# Design review: a minibinder for an Actinomycetes transcriptional regulator

The target was a transcriptional regulator from Actinomycetes, possibly one domain of the full protein.

Target sequence: MSENRTVTQAETTPLRRQPVQQRSAKRVERMLDASAELLDEVGYEGLTTTLIAKRAGVAVGSLYQFFPDKRAVVQALTQRNLERFVTAVNERLETLDASNWWDIVDSLLDIYLVMHREAPGFSKVHFGDVVDPQLLDERRTNNRVIVDALAELISAQVRLSKEEIVLPISIAVEAADGLLDHAFRLDPHGDPTVIDEAKTMIKCYLAERFGE

Starting binder: MSKELIREIAEILAEAELAEYNGDFKKQPELFEEYQELVEEYGVSEGTEDAIIALAIALFEFEKDNQ

Computed backbone of the complex, before any changes:
Amino acid sequence: MSENRTVTQAETTPLRRQPVQQRSAKRVERMLDASAELLDEVGYEGLTTTLIAKRAGVAVGSLYQFFPDKRAVVQALTQRNLERFVTAVNERLETLDASNWWDIVDSLLDIYLVMHREAPGFSKVHFGDVVDPQLLDERRTNNRVIVDALAELISAQVRLSKEEIVLPISIAVEAADGLLDHAFRLDPHGDPTVIDEAKTMIKCYLAERFGE
Amino acid sequence: MSKELIREIAEILAEAELAEYNGDFKKQPELFEEYQELVEEYGVSEGTEDAIIALAIALFEFEKDNQ
Repeated sequence: MSENRTVTQAETTPLRRQPVQQRSAKRVERMLDASAELLDEVGYEGLTTTLIAKRAGVAVGSLYQFFPDKRAVVQALTQRNLERFVTAVNERLETLDASNWWDIVDSLLDIYLVMHREAPGFSKVHFGDVVDPQLLDERRTNNRVIVDALAELISAQVRLSKEEIVLPISIAVEAADGLLDHAFRLDPHGDPTVIDEAKTMIKCYLAERFGE
Repeated sequence: MSKELIREIAEILAEAELAEYNGDFKKQPELFEEYQELVEEYGVSEGTEDAIIALAIALFEFEKDNQ
């Protein structure tokens, strides 16, 4: 029996009210797309809900029905980023012939790098865990989803329990966020030397913690 | 709808935008609620709201640059 070990998607949404129709869901997607584009243009500090409404082509009141302020919009965007990351990871794992735990970690890092390069707004907010303390309160949940999924996948490879490796993996995720963010500040496509150093640092640390 | 009223509504929206830019998430929703009440009271059409939004953004940019 072959089990799909997939990254669990977070199902919560920061919407003030659920979309009641297909048209409402499409408006929410337009607002998230607009915010993603605006983040690349004006940064989080320059983002406003009025700018989002204009870019999305929606009434200000329509935006407010779903999002009381830009923090709620960005929380919804980071949730969508996580869902897209989880989808990409699950697709990669279907074809990955992983022989060890590093093949899994390296693959996730590569997907993260692709999102940095190609997903609008991603370089400014990632999954919400690194940018704004106000985004962090609920938002440790997004990185926790990744940490828990990795711990489950890796525990099968290293013959350690999830509970034994969750902390080292959590530290590695936080380190990756910071080091890769640094790489992208140096070069819009990510400084390859810094990326290589980040991968080496993470690999060495986790190897030590996994008793290798 | 008069130009004066459009400007007054746009000024409220611009102030909400400035509050949001400054991280004042207590003031912003109060101003936004005031904006919505006026939009409902005067039956602001989608096209008129587009004009209000454009003016509010311009007013916000002016105020931001002069802080």

Every structure and binding verdict here came from computation rather than experiment.

## Round 1: I53R

Binder I53, in helix 3, lay against target K54 and V60. Honestly, the I53R mutant looked like a large step backward in predicted binding, and I53 stayed. No reliable complex emerged. Arginine probably fitted poorly because it brought a long, positively charged side chain up to a lysine and a nonpolar valine.

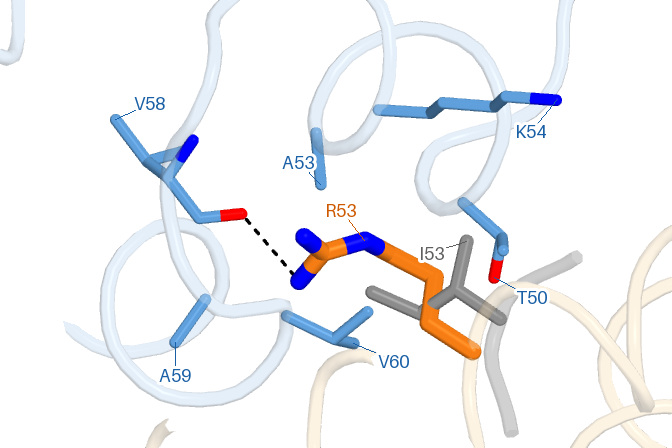
I53R near target K54 and V60, with the old side chain in gray, the new one in orange and target residues in blue. Only one of the repeated predictions is pictured each time, with dashes for its possible hydrogen bonds; the discussion ignores those that don't recur across predictions.

## Round 2: F25E

Binder F25, in the loop after helix 1, rested on target D69, K70 and R71. Set against the running best, the F25E variant was far inferior in computed binding and was dropped. It could not be placed on the target with confidence. Despite the basic residues nearby, a carboxylate was apparently no substitute for a broad ring covering their aliphatic stems.

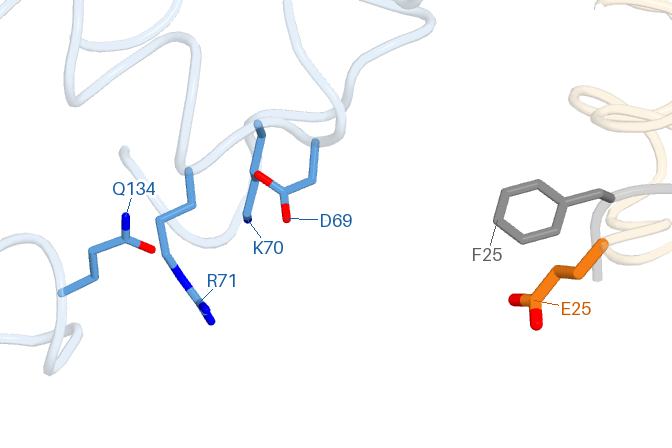
F25E beside target D69, K70 and R71.

## Round 3: I53V

Binder I53 still touched target K54 and V60. The predictions suggested that I53V might render the binder more potent, and it became the running best. V53 kept K54 but let go of V60. Binder L13 and Y35 also lost V60, and binder E49 lost target A59. These losses did not explain the gain, though a smaller nonpolar side chain may have eased crowding.

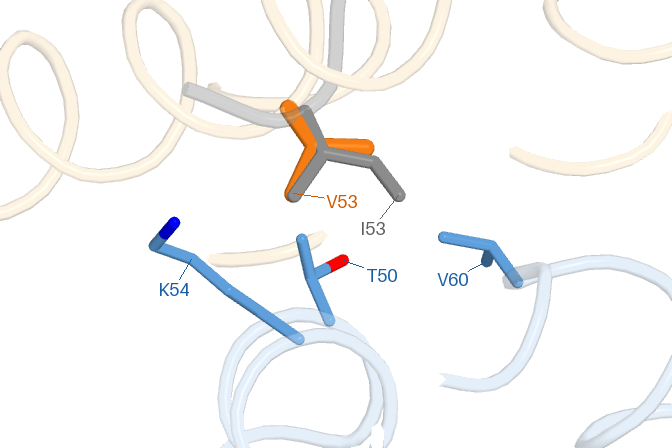
I53V with target T50, K54 and V60.

## Round 4: Y35F

Binder Y35, in helix 2, had no steady target contact at this stage. Honestly, the Y35F mutant looked like a wash in the modelling, so tyrosine stayed. F35 reached target V60, and binder E49 gained a hydrogen bond to that valine's backbone. The tyrosine hydroxyl seemed dispensable in this background.

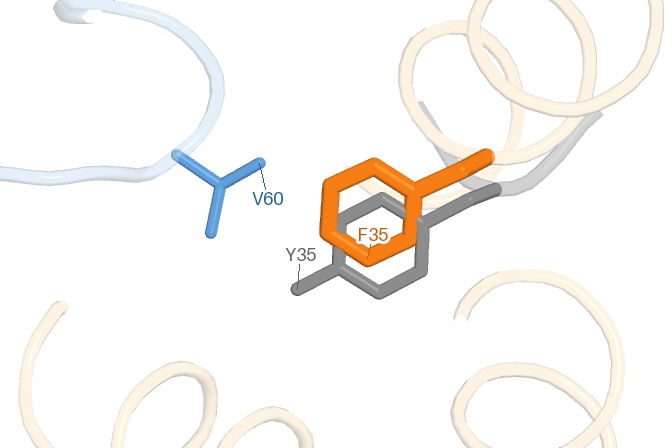
Y35F next to target V60.

## Round 5: F32A

Binder F32, in helix 2, sat against target V60 and Y64. The F32A variant was compared with the running best, and its predicted binding was superior. It was carried forward alongside I53V.

A32 touched only Y64, but binder L13 and Y35 regained V60 and binder Q36 met target G61, while binder Y21 lost target G46. Removing the bulky ring probably let neighbouring side chains settle onto the target.

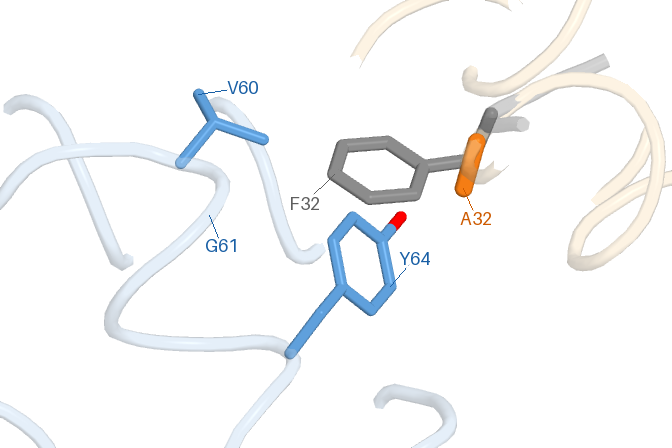
F32A facing target V60, G61 and Y64.

## Round 6: E17K

Binder E17, in helix 1, hydrogen-bonded to target T48 and lay against T48 and T50. By the calculations, E17K might render the binder far less potent, and it was discarded. No dependable binding mode was found. These threonines sit around the start of a target helix, where hydroxyls and free backbone amides generally welcome a carboxylate. Lysine cannot accept their hydrogen bonds, which likely mattered.

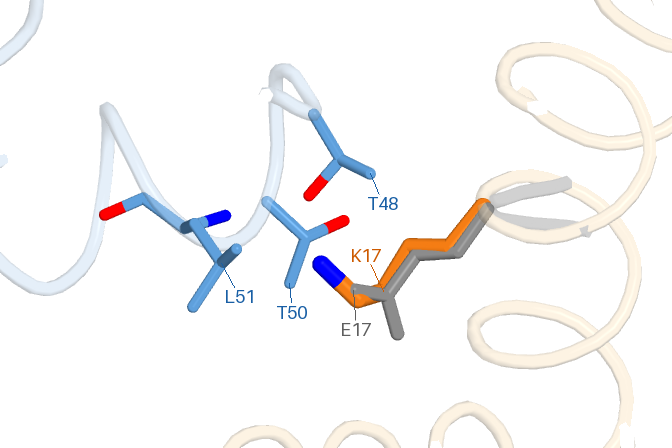
E17K laid onto the earlier design's pose, near target T48, T50 and L51.

## Round 7: D50A

Binder D50, in helix 3, made no lasting contact with the target. Honestly, the D50A mutant looked like a draw in predicted binding, and the running best stood. A50 was equally uninvolved, although neighbouring binder E49 gained contact with target V60 and a hydrogen bond to its backbone. Position 50 appeared to lie outside the working interface.

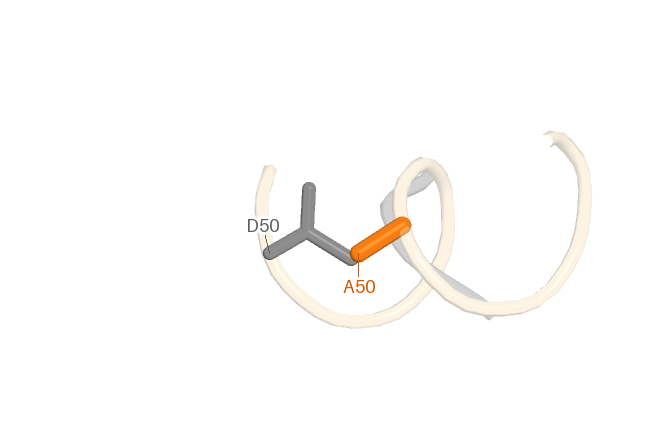
D50A, with no target residue close enough to be drawn.

## Round 8: Y35M

Binder Y35 had been resting on target V60 since F32A. Against the running best, the Y35M variant proved far inferior in modelled binding and was not kept. Its placement on the target was uncertain. Since phenylalanine had been tolerated, albeit before F32A, the position probably needed a rigid aromatic ring, which flexible methionine could not imitate.

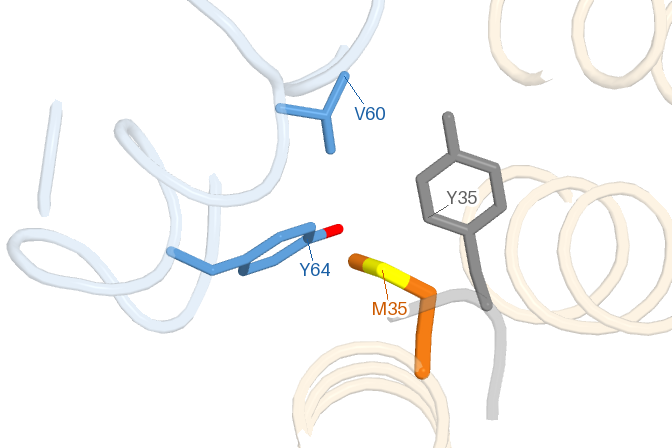
Y35M near target V60 and Y64.

## Round 9: Q36S

Binder Q36, in helix 2, touched target G61 and Y64. The modelling suggested that Q36S might leave the binder about equally potent, and glutamine was retained. S36 only grazed G61, while binder E49 again gained its hydrogen bond to the backbone of target V60. Either the glutamine contributed little or that bond offset its loss.

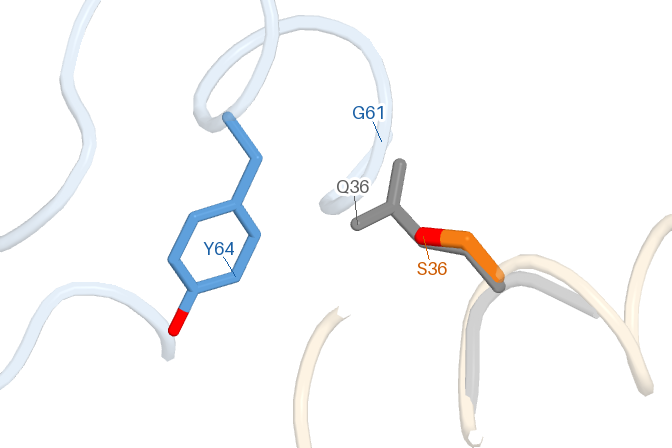
Q36S beside target G61 and Y64.

## Round 10: F25H

Binder F25 still spanned target D69, K70 and R71. Honestly, the F25H mutant looked like a major setback for predicted binding, so phenylalanine stayed. H25 held only R71, and binder E20 lost its packing against target K70. A smaller, more polar ring seemed unable to cover this patch, so aromatic character alone was probably not enough.

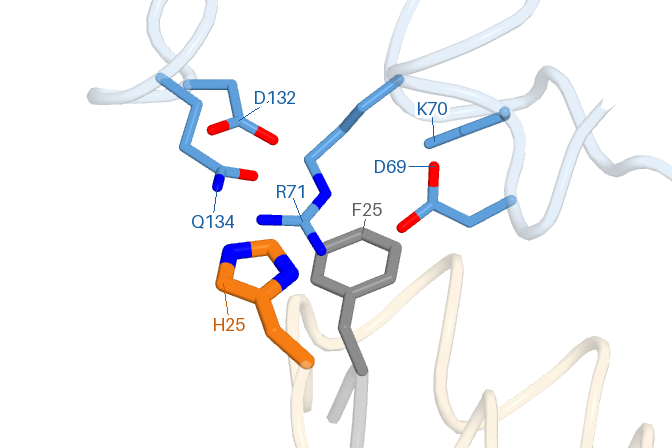
F25H among target D69, K70, R71 and D132.

## Round 11: F60S

Binder F60, in helix 3, leaned on target T48. When the F60S variant was weighed against the running best, its computed binding was far inferior, and it was set aside. S60 had no stable target contact, and the return of the hydrogen bond from binder E49 to the target V60 backbone did not compensate. The ring may have shielded T48 beside binder E17, or supported the binder's own fold.

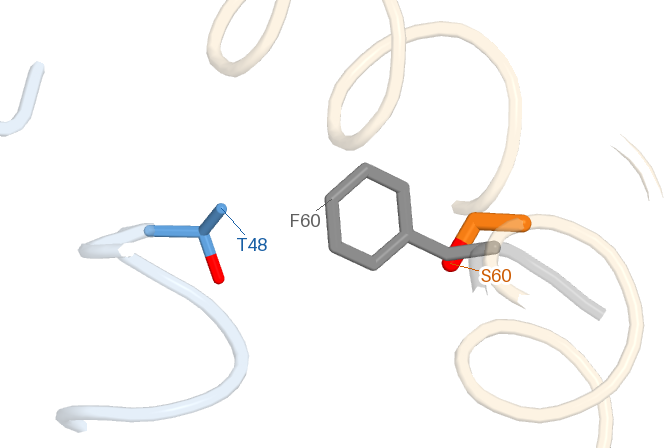
F60S opposite target T48.

## Round 12: E17R

Binder E17 retained its hydrogen bond to target T48 and its contacts with T48 and T50. E17R, the predictions indicated, might render the binder much less potent, and it went no further. No convincing complex was obtained. Arginine, like lysine, is long, positive and a hydrogen-bond donor, which strengthened the inference that this site wanted an acidic acceptor.

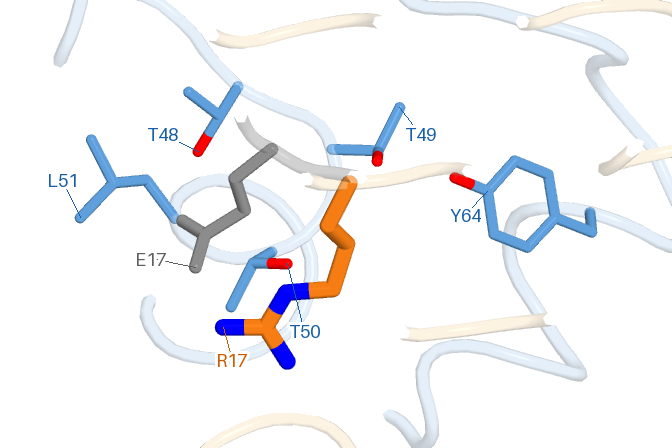
E17R near target T48, T49, T50 and L51.

## Round 13: E17D

The starting point was again binder E17, lying across target T48 and T50 and hydrogen-bonded to the former. Honestly, the E17D mutant looked like an improvement in predicted binding, and it joined I53V and F32A in the running best.

D17 stayed against T48, but its hydrogen bond went to T50. Binder E49 gained contact with target V60 and the bond to its backbone, while binder F25 lost target K70. Aspartate kept the negative charge on a shorter, less flexible arm, which plausibly suited the threonines better.

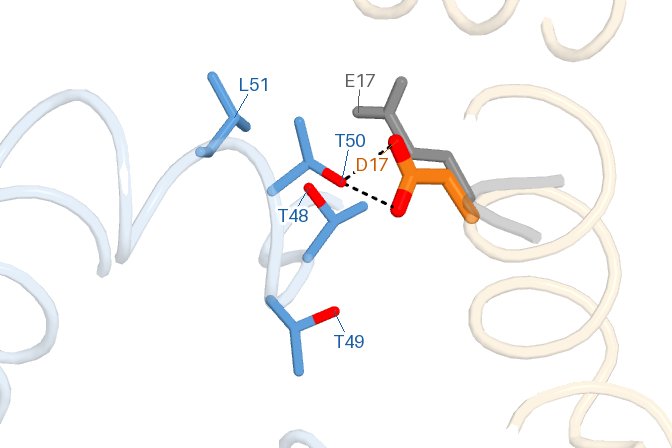
E17D with target T48, T49, T50 and L51.

## Round 14: F25E

Binder F25 now touched target D69 and R71, in a design carrying I53V, F32A and E17D. The F25E variant was set against this running best, and its predicted binding was inferior, so F25 remained.

E25 formed a salt bridge with target R71, and binder Q36 gained contact with target Y64. However, binder Y21 lost its hydrogen bond to target E45, and binder Q28 lost both its hydrogen bond to Y64 and its contact with D69. The penalty was milder than in round 2, but an exposed ion pair apparently still could not replace the ring.

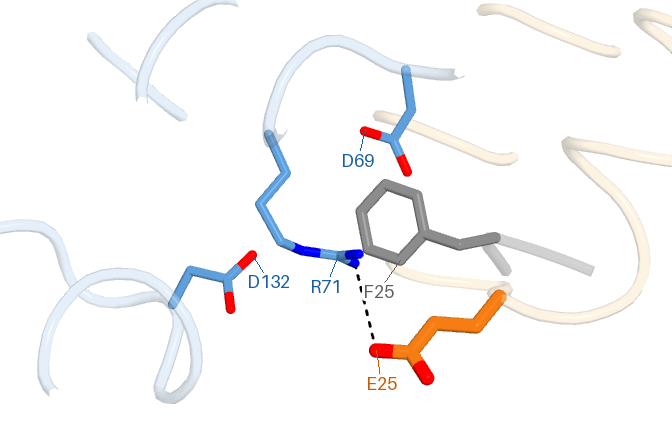
F25E near target D69, R71 and D132.

## Round 15: Y35D

Binder Y35 continued to lie against target V60. Computation suggested that Y35D might render the binder far less potent, and it was rejected. No trustworthy arrangement of the pair was found. Aspartate removed the ring and put a charge beside a nonpolar valine, consistent with the aromatic preference inferred earlier.

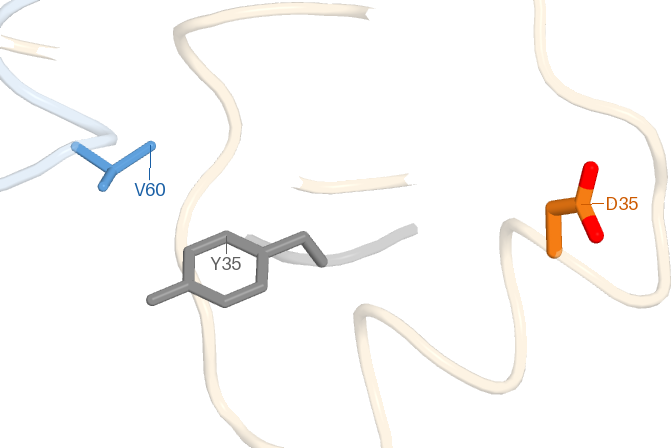
Y35D laid onto the earlier design's pose, beside target V60.

## The best design

The best design came from round 13 and combined I53V, F32A and E17D. Its predicted binding was far better than that of the starting binder, and its interface was modelled with confidence.

Final binder: MSKELIREIAEILAEADLAEYNGDFKKQPELAEEYQELVEEYGVSEGTEDAIVALAIALFEFEKDNQ

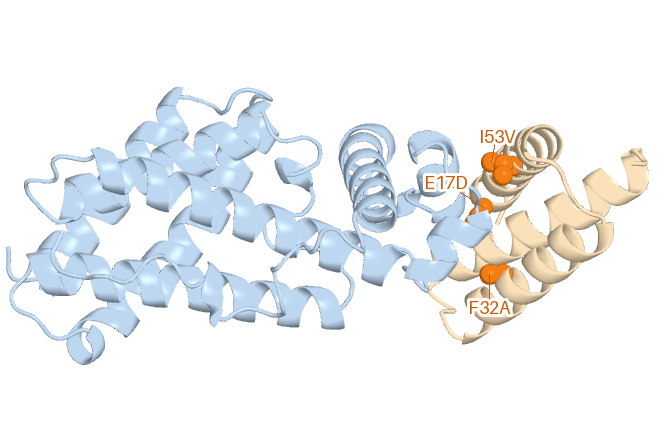
The whole final complex, with the target in pale blue, the binder in pale orange and the side chains that differ from the start as orange spheres.

## What this target wants

At target T48 and T50, the predictions favored an acid at binder position 17, aspartate over glutamate, and strongly disfavored lysine and arginine. Nearby, binder E20 hydrogen-bonded to target T49 and the K70 backbone, while binder L13 and I57 covered target T50. These residues were never varied, so their importance was inferred from contacts alone.

The predictions also favored rings at three binder positions: phenylalanine at 25 against target D69 and R71, tyrosine or possibly phenylalanine at 35 against target V60, and phenylalanine at 60 against target T48. Every polar, charged or flexible replacement for these rings fared worse, even one that made a salt bridge.

Smaller nonpolar side chains were favored at binder position 32, with alanine facing target Y64, and at 53, with valine facing target K54 and arginine best avoided. Binder positions 36 and 50 tolerated the substitutions tried. Extra contacts were a poor guide on their own: the hydrogen bond from binder E49 to the target V60 backbone appeared in designs predicted to be better, unchanged and far worse.